Researcher: The target is an RNA-binding S4 domain-containing protein from Sphingomonas.

Target sequence: MADSMRLDKFLWFARIVKTRSFAQAMAEQGHLRIDGRPIDRAAAPVRIGNILTFATHRGEVRTIRIEALPVRRGPPTEASACFQDLTPGN

Starting nanobody, numbered sequentially along the chain: QVKLQQSGGGLVQPGGSLRLSCAASESILNTFFAGWYRQAPGNQRELVATIYNSGYTTYADSVKGRFTISRDNAKNTVYLQMNNLEPGDTAVYYCNLEKPLRGFRLASYWGQGTQVTVSS

A model of the two together, with the target as the first chain:
Amino acid sequence: MADSMRLDKFLWFARIVKTRSFAQAMAEQGHLRIDGRPIDRAAAPVRIGNILTFATHRGEVRTIRIEALPVRRGPPTEASACFQDLTPGN
Amino acid sequence: QVKLQQSGGGLVQPGGSLRLSCAASESILNTFFAGWYRQAPGNQRELVATIYNSGYTTYADSVKGRFTISRDNAKNTVYLQMNNLEPGDTAVYYCNLEKPLRGFRLASYWGQGTQVTVSS
């Protein structure tokens, strides 16, 4: 069992973003942090327990904890089980 | 334009405590990043502690267990509680806020700096 996956695949498979190109744009715009560390690579590894903090293109801040590493972009219930949303005001 | 006003520095003996404050002129609810950096003479500015709007925090190894970052959203203020201070903590401390803008952009704001001196 792999203990990490690409950041862009995680964002897309877990339905954080609607398209893979948005996942790559989010990672490459230089505003995403994994456990507080700035990341500018779509291929950066993510693991269960990592905290992702990022700004959306709409100017929103989201913070999530990775709970599982999806192997596919499955239905919404499978995707939502892969992370816990920590964003305040949700 | 967000303004950050710092307070709470000063001179303290080793083992002492200080609390730094960073008051923002606007709401801090929609912040990407709030953090404290420090810069000792002859050194590059280093990240000391961060807090996100979720409450998630990180610390440099050199301060972990001694420093605590916190935020008070009602007062639009970020704090750094510094305990068991050592001479190596002597530096100018800067607060930093980053707010998201549309189009994957961030706006970055810095406080004016406050001196912390740990000396017997």

Modeller: All structures and changes in binding described here are computed, and none is a measurement.

Researcher: What happens in the first round, with Tyr52Leu and Tyr56Val in the binder's CDR2?

Modeller: Tyr52 rests against the target's Arg33, Gly36 and Thr53, and Tyr56 against its Asp35 and Ile51. The pair is predicted to impair binding, so the start remains the parent sequence. No reliable pose emerges. Smaller aliphatic side chains may cover too little surface, though neither edit can be blamed alone.

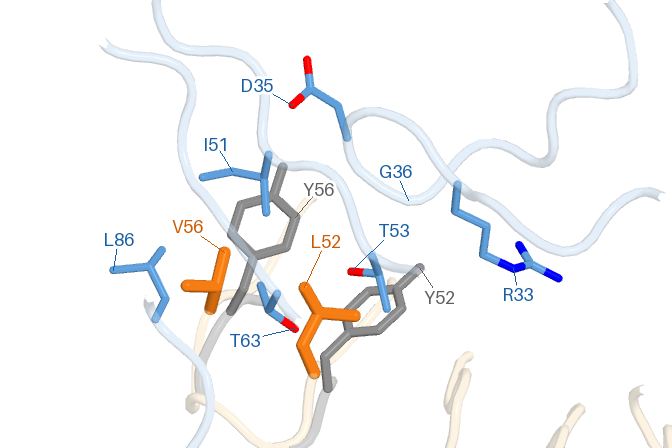
Tyr52Leu and Tyr56Val near the target's Arg33, Asp35 and Ile51, with old side chains gray, new ones orange and target residues blue. Here and below, any dashes link polar atoms that lie close in one sampled model; only those that persist from model to model count as bonds in the text.

Researcher: And Phe104Trp, in CDR3?

Modeller: Phe104 contacts the target's Met26, Gln29, Thr56 and His57, and its backbone hydrogen-bonds to His31. The edit is expected to hurt. The complex is too uncertain to show why, but the larger ring may not fit this parent sequence's arrangement.

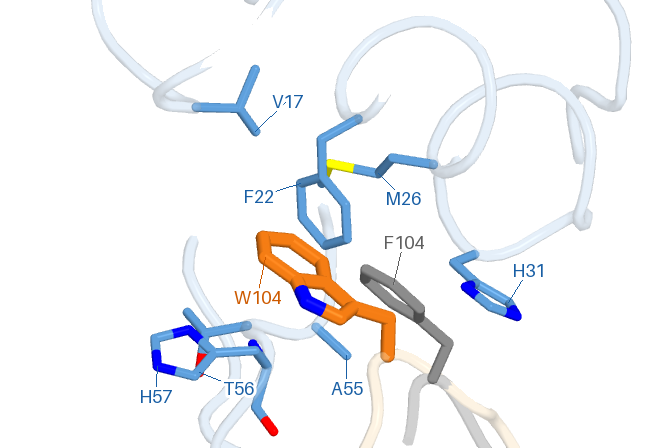
Phe104Trp with the target's Phe22, Met26, His31 and His57.

Researcher: What about Phe32Ala, in CDR1?

Modeller: The ring lies across the target's His31, Arg33, Thr53, Phe54 and Val61. Removing it is predicted to improve binding, and Ala32 enters the parent sequence. Alanine touches only Val61, but the nanobody shifts. Its Phe33 reaches the target's Gly36 and Thr53, and its framework Tyr37 hydrogen-bonds to the Gly36 backbone, while Tyr52 and Ser54 give up some packing. Despite its contacts, the ring may have been obstructing a more favorable seating.

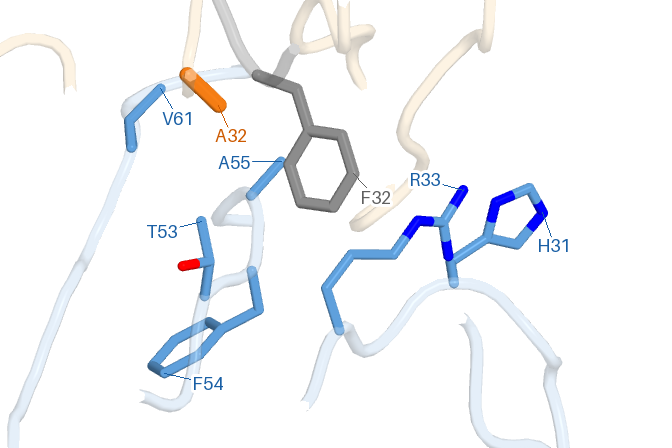
Phe32Ala with the target's His31, Thr53, Phe54 and Val61.

Researcher: How do Leu101Phe and Arg102Glu fare together in CDR3?

Modeller: Both original residues only graze the target, around Thr56 and Gly59. The result is far inferior by the score. Neither replacement holds a lasting contact, and although the binder's Asn53 gains a hydrogen bond to the target's Thr63, the backbone bonds from Gly103 to the target's His57 and from Leu106 to its His31 disappear. Added bulk or reversed charge could be displacing the loop.

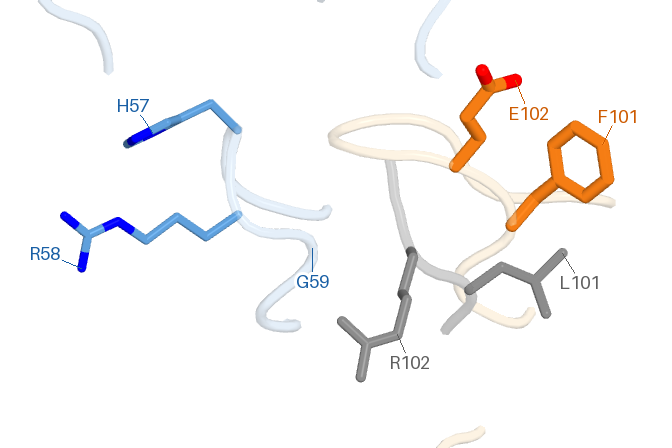
Leu101Phe and Arg102Glu beside the target's His57, Arg58 and Gly59.

Researcher: The binder's Ala32 touches the target's Val61. What does Ala32Leu do?

Modeller: It is expected to hurt considerably. Leucine adds contact with the target's Thr53 and Phe54, but the pose moves, undoing the gains that Phe33 and Tyr37 made with alanine. Bulk here seems to prevent that seating, and new contacts elsewhere do not compensate.

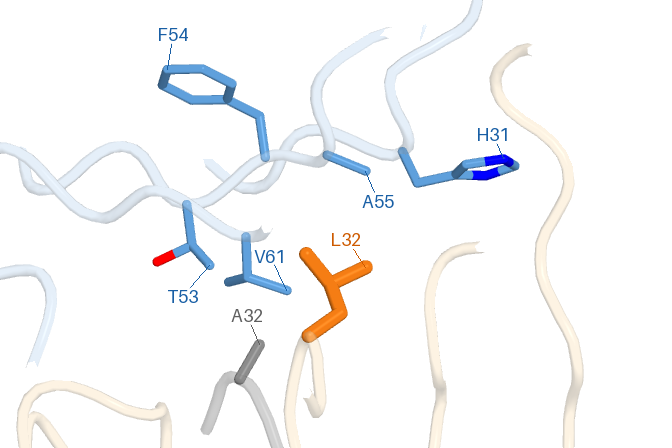
Ala32Leu with the target's Thr53, Phe54 and Val61.

Researcher: And Ala32Ser, against the same Val61?

Modeller: Binding is predicted to be strongly impaired. Serine still touches Val61, but the binder's Phe33 leaves the target's Thr53, and Leu106 stops packing against its Arg33. A hydroxyl may be costly to bury beside valine, so small size alone is not enough.

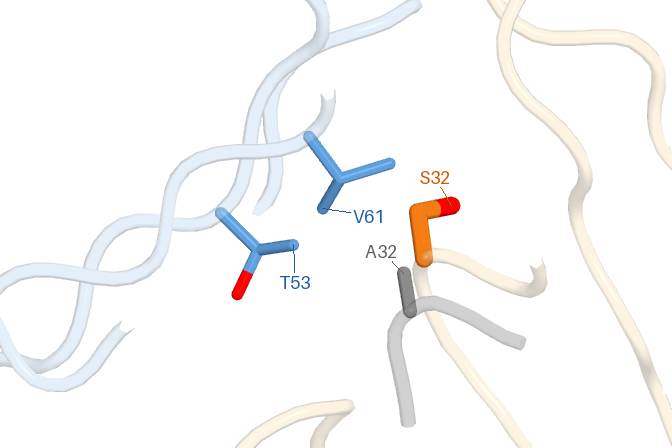
Ala32Ser beside the target's Thr53 and Val61.

Researcher: What comes of Leu106Ala in CDR3?

Modeller: Leu106 leans on the target's Arg33 and makes a backbone hydrogen bond to His31. Shortening it is expected to hurt. Alanine touches His31 but keeps neither interaction, and the binder's Tyr37 switches its bond from the target's Gly36 to Arg33. Leucine probably helps position that arginine by lying against its side chain.

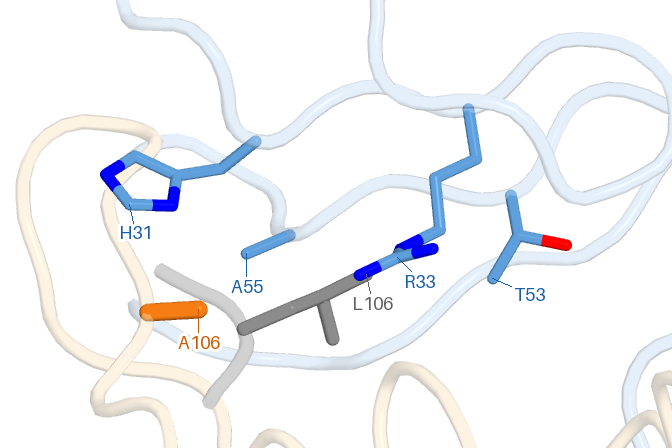
Leu106Ala with the target's His31 and Arg33.

Researcher: The next round pairs Gly103Asp with Phe104Thr. What do those binder residues touch, and what follows?

Modeller: Gly103 bonds backbone to backbone with the target's His57. Phe104 now does so with Thr56, while contacting Phe22 and His57. The combination is far inferior by the score. Aspartate only brushes the target, and threonine retains some packing and hydrogen-bonds to the target's Gln29, but both backbone links are gone. The loop may need glycine's flexibility, the aromatic ring, or both.

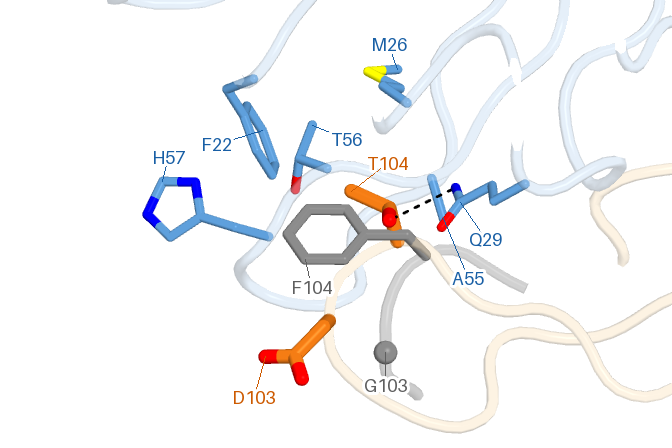
Gly103Asp and Phe104Thr with the target's Phe22, Gln29, Thr56 and His57.

Researcher: What about Arg102Tyr on its own?

Modeller: The binder's Arg102 skims the target's loop from Thr56 to Gly59. Replacing it is predicted to impair binding. Tyrosine packs against Arg58 and Gly59 with no other notable change, so the contacts leave this result unexplained.

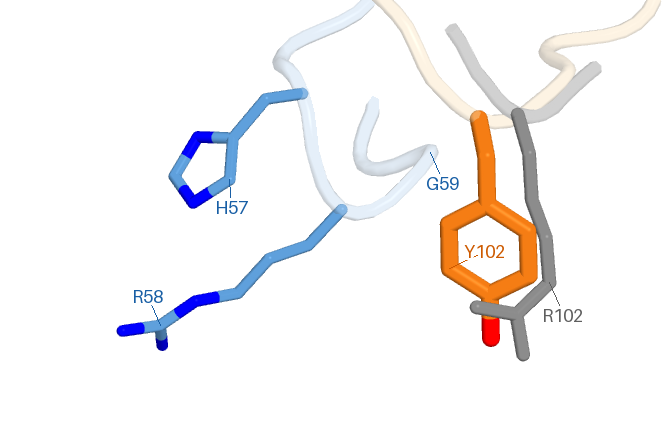
Arg102Tyr beside the target's His57, Arg58 and Gly59.

Researcher: And Leu106Tyr, at the binder position that meets the target's His31 and Arg33?

Modeller: That is expected to hurt badly. The nanobody has no dependable placement, so I can only infer that a long, rigid ring is a poor fit for leucine's space.

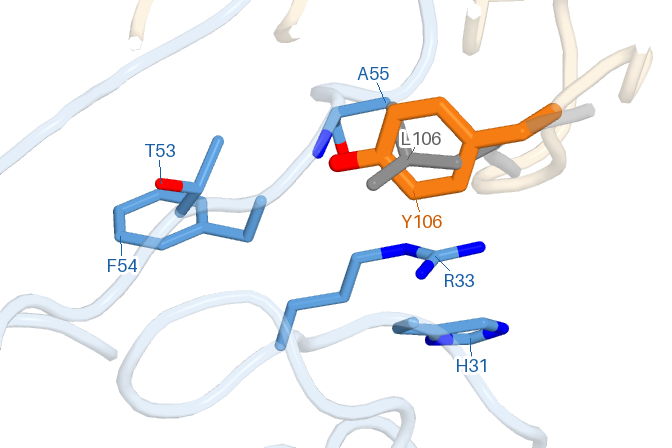
Leu106Tyr with the target's His31, Arg33 and Thr53.

Researcher: In CDR2, how does Asn53Trp turn out?

Modeller: Asn53 makes only glancing contact with the target's Pro88. The tryptophan design is much inferior by the score. Its ring lies against the target's Val61 and Pro88, but the binder's Tyr56 loses the target's Leu86, Leu106 loses its packing on Arg33, and Tyr37 again switches partners. The bulk appears to disturb more than it adds.

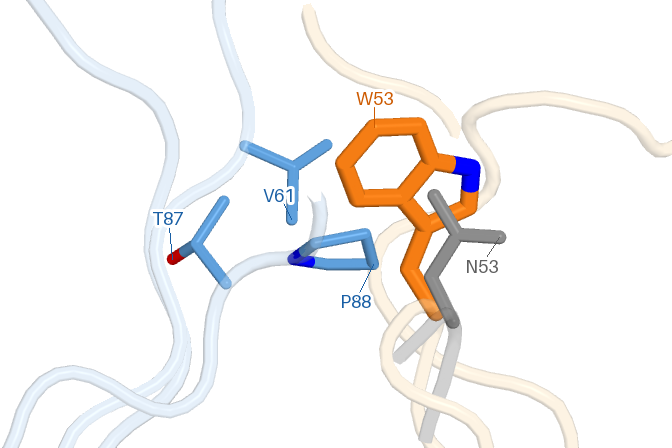
Asn53Trp with the target's Val61, Thr87 and Pro88.

Researcher: What does Ser108Glu do in CDR3?

Modeller: Ser108 hydrogen-bonds to the target's Arg33. The edit is predicted to impair binding severely. Although glutamate could in principle form a salt bridge, no trustworthy pose appears. It may be too long, or repel the binder's Glu98.

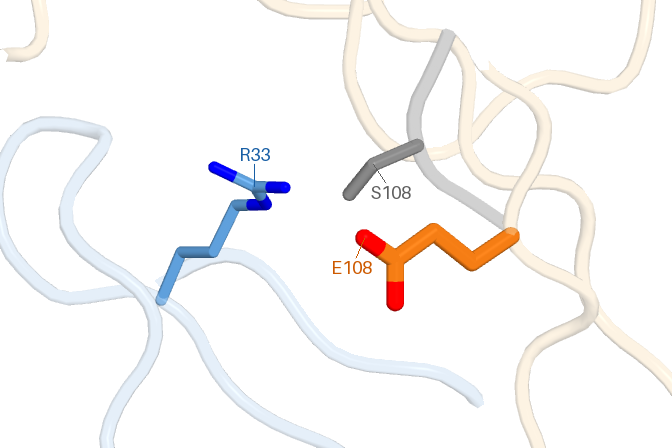
Ser108Glu beside the target's Arg33.

Researcher: Take Leu106Ile, again starting from leucine's packing on the target's Arg33 and backbone bond to His31.

Modeller: The expected harm is large. Isoleucine touches His31 but loses both of those interactions, and the binder's Phe33 comes away from the target's Thr53. Branching next to the backbone may distort the fit. With alanine and tyrosine also inferior, leucine's particular shape seems to matter.

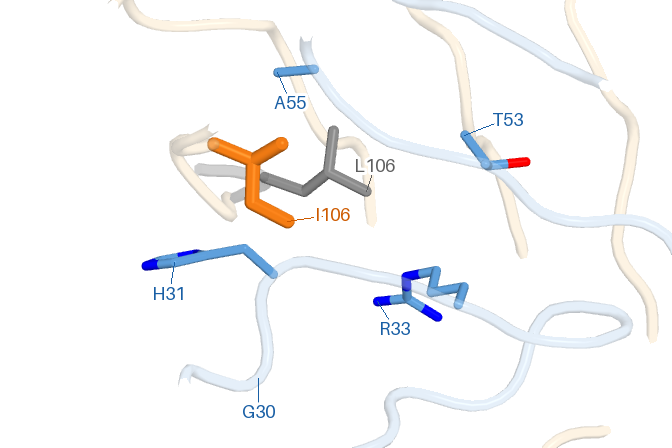
Leu106Ile with the target's His31, Arg33 and Thr53.

Researcher: What happens with Ser54Gly in CDR2 together with Phe104Trp?

Modeller: Ser54 hydrogen-bonds to the backbone of the target's Leu86 and touches Pro88, while Phe104 sits against its Phe22, Thr56 and His57. The pair is expected to help, and both edits join the parent sequence. Glycine keeps only faint contact. Tryptophan preserves phenylalanine's interactions, including the backbone bond to Thr56, and extends to the target's Met26 and Phe54, plausibly filling this hydrophobic patch more fully. Yet Phe104Trp alone was inferior in the starting design. Its effect may depend on Ala32 or Gly54, and this round cannot divide the credit between the edits.

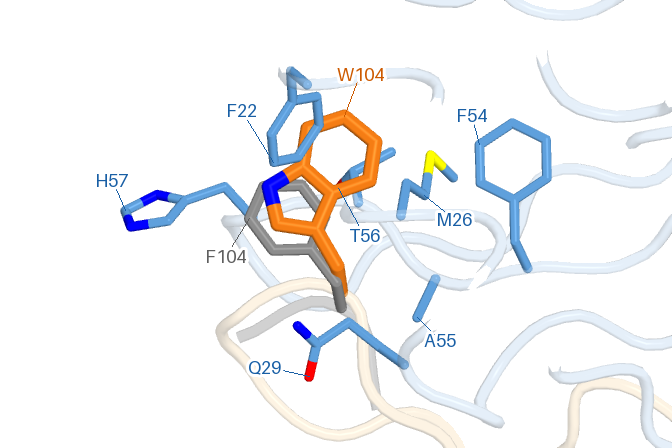
Phe104Trp with the target's Phe22, Met26, Phe54 and Thr56.

Researcher: And Ala32Gly, removing the binder's methyl group beside the target's Val61?

Modeller: A large impairment of binding is predicted. Glycine only grazes the target's Thr53, Val61 and Thr63, and packing from the binder's Phe33 to Thr53 and from Leu106 to Arg33 is lost. Alanine seems to supply just enough nonpolar contact, and perhaps some stiffness, without crowding.

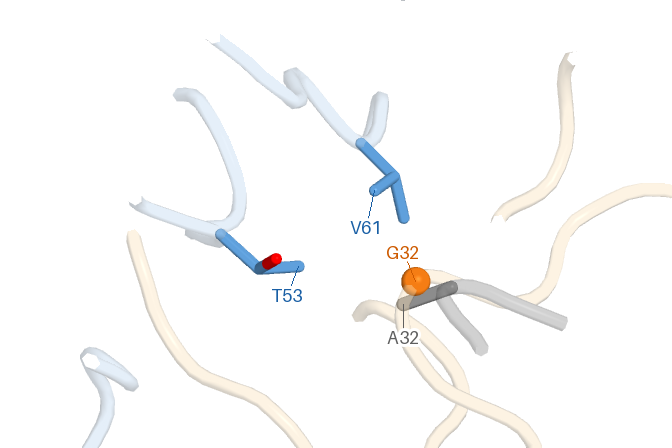
Ala32Gly beside the target's Thr53 and Val61.

Researcher: What about Phe33Leu in CDR1?

Modeller: Phe33 covers the target's Arg33, Gly36 and Thr53. The leucine design is superior by the score and becomes the parent sequence. Leu33 keeps Arg33 and Thr53 but releases Gly36. The binder's framework Leu47 now reaches the target's Gly36 and Arg37, and Tyr52 hydrogen-bonds to the Gly36 backbone. The smaller side chain probably lets these neighbors close in.

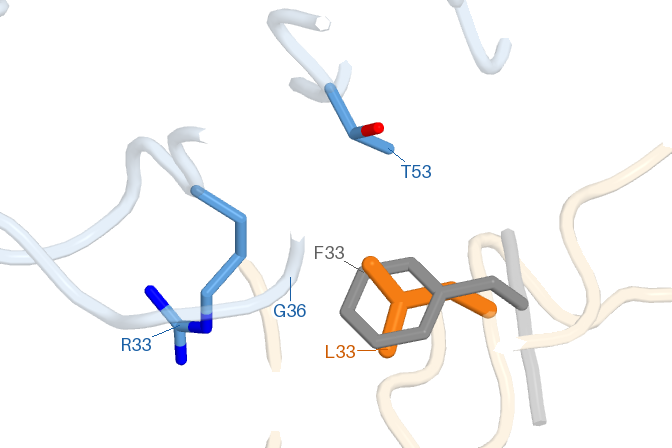
Phe33Leu with the target's Arg33, Gly36 and Thr53.

Researcher: Which design is best overall?

Modeller: The one carrying Phe32Ala, Phe33Leu, Ser54Gly and Phe104Trp. It is far superior to the start by the score, and its interface is predicted with confidence.

Final sequence: QVKLQQSGGGLVQPGGSLRLSCAASESILNTALAGWYRQAPGNQRELVATIYNGGYTTYADSVKGRFTISRDNAKNTVYLQMNNLEPGDTAVYYCNLEKPLRGWRLASYWGQGTQVTVSS

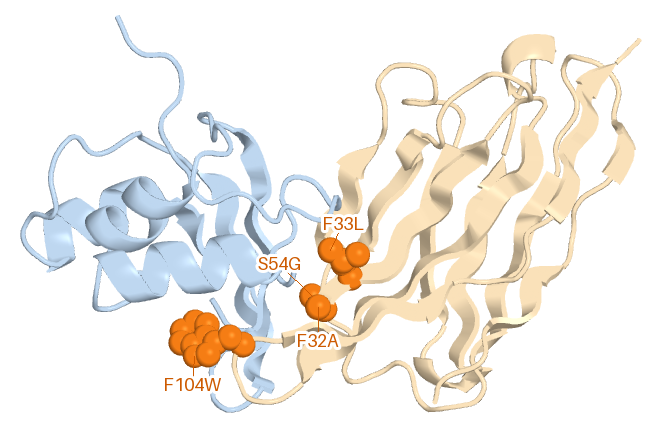
The final complex, with the target pale blue, the binder pale orange and the side chains that differ from the start as orange spheres.

Researcher: So what does this target want from a binder?

Modeller: The predictions favor compact nonpolar side chains in CDR1: alanine at 32 against the target's Val61, and leucine at 33 against its Arg33 and Thr53. That appears to leave room for the binder's Tyr37, Leu47 and Tyr52 around the target's Gly36. The CDR2 tyrosines at 52 and 56 are worth keeping against the target's Ile51.

In CDR3, they favor Gly103 and an aromatic at 104, bonded to the backbone of the target's His57 and Thr56. With Ala32 and Gly54 present, tryptophan suits the patch formed by the target's Val17, Phe22, Met26 and Phe54. The target's Arg33 is met by packing from Leu106 and a salt bridge from Glu98.

They disfavor bulk, a hydroxyl or glycine at binder position 32, and alanine, isoleucine or tyrosine at 106. Tryptophan at 53, tyrosine at 102 and glutamate at 108 are also best avoided. Extra contact at one position is not enough here, especially when it unsettles the packing and backbone bonds around it.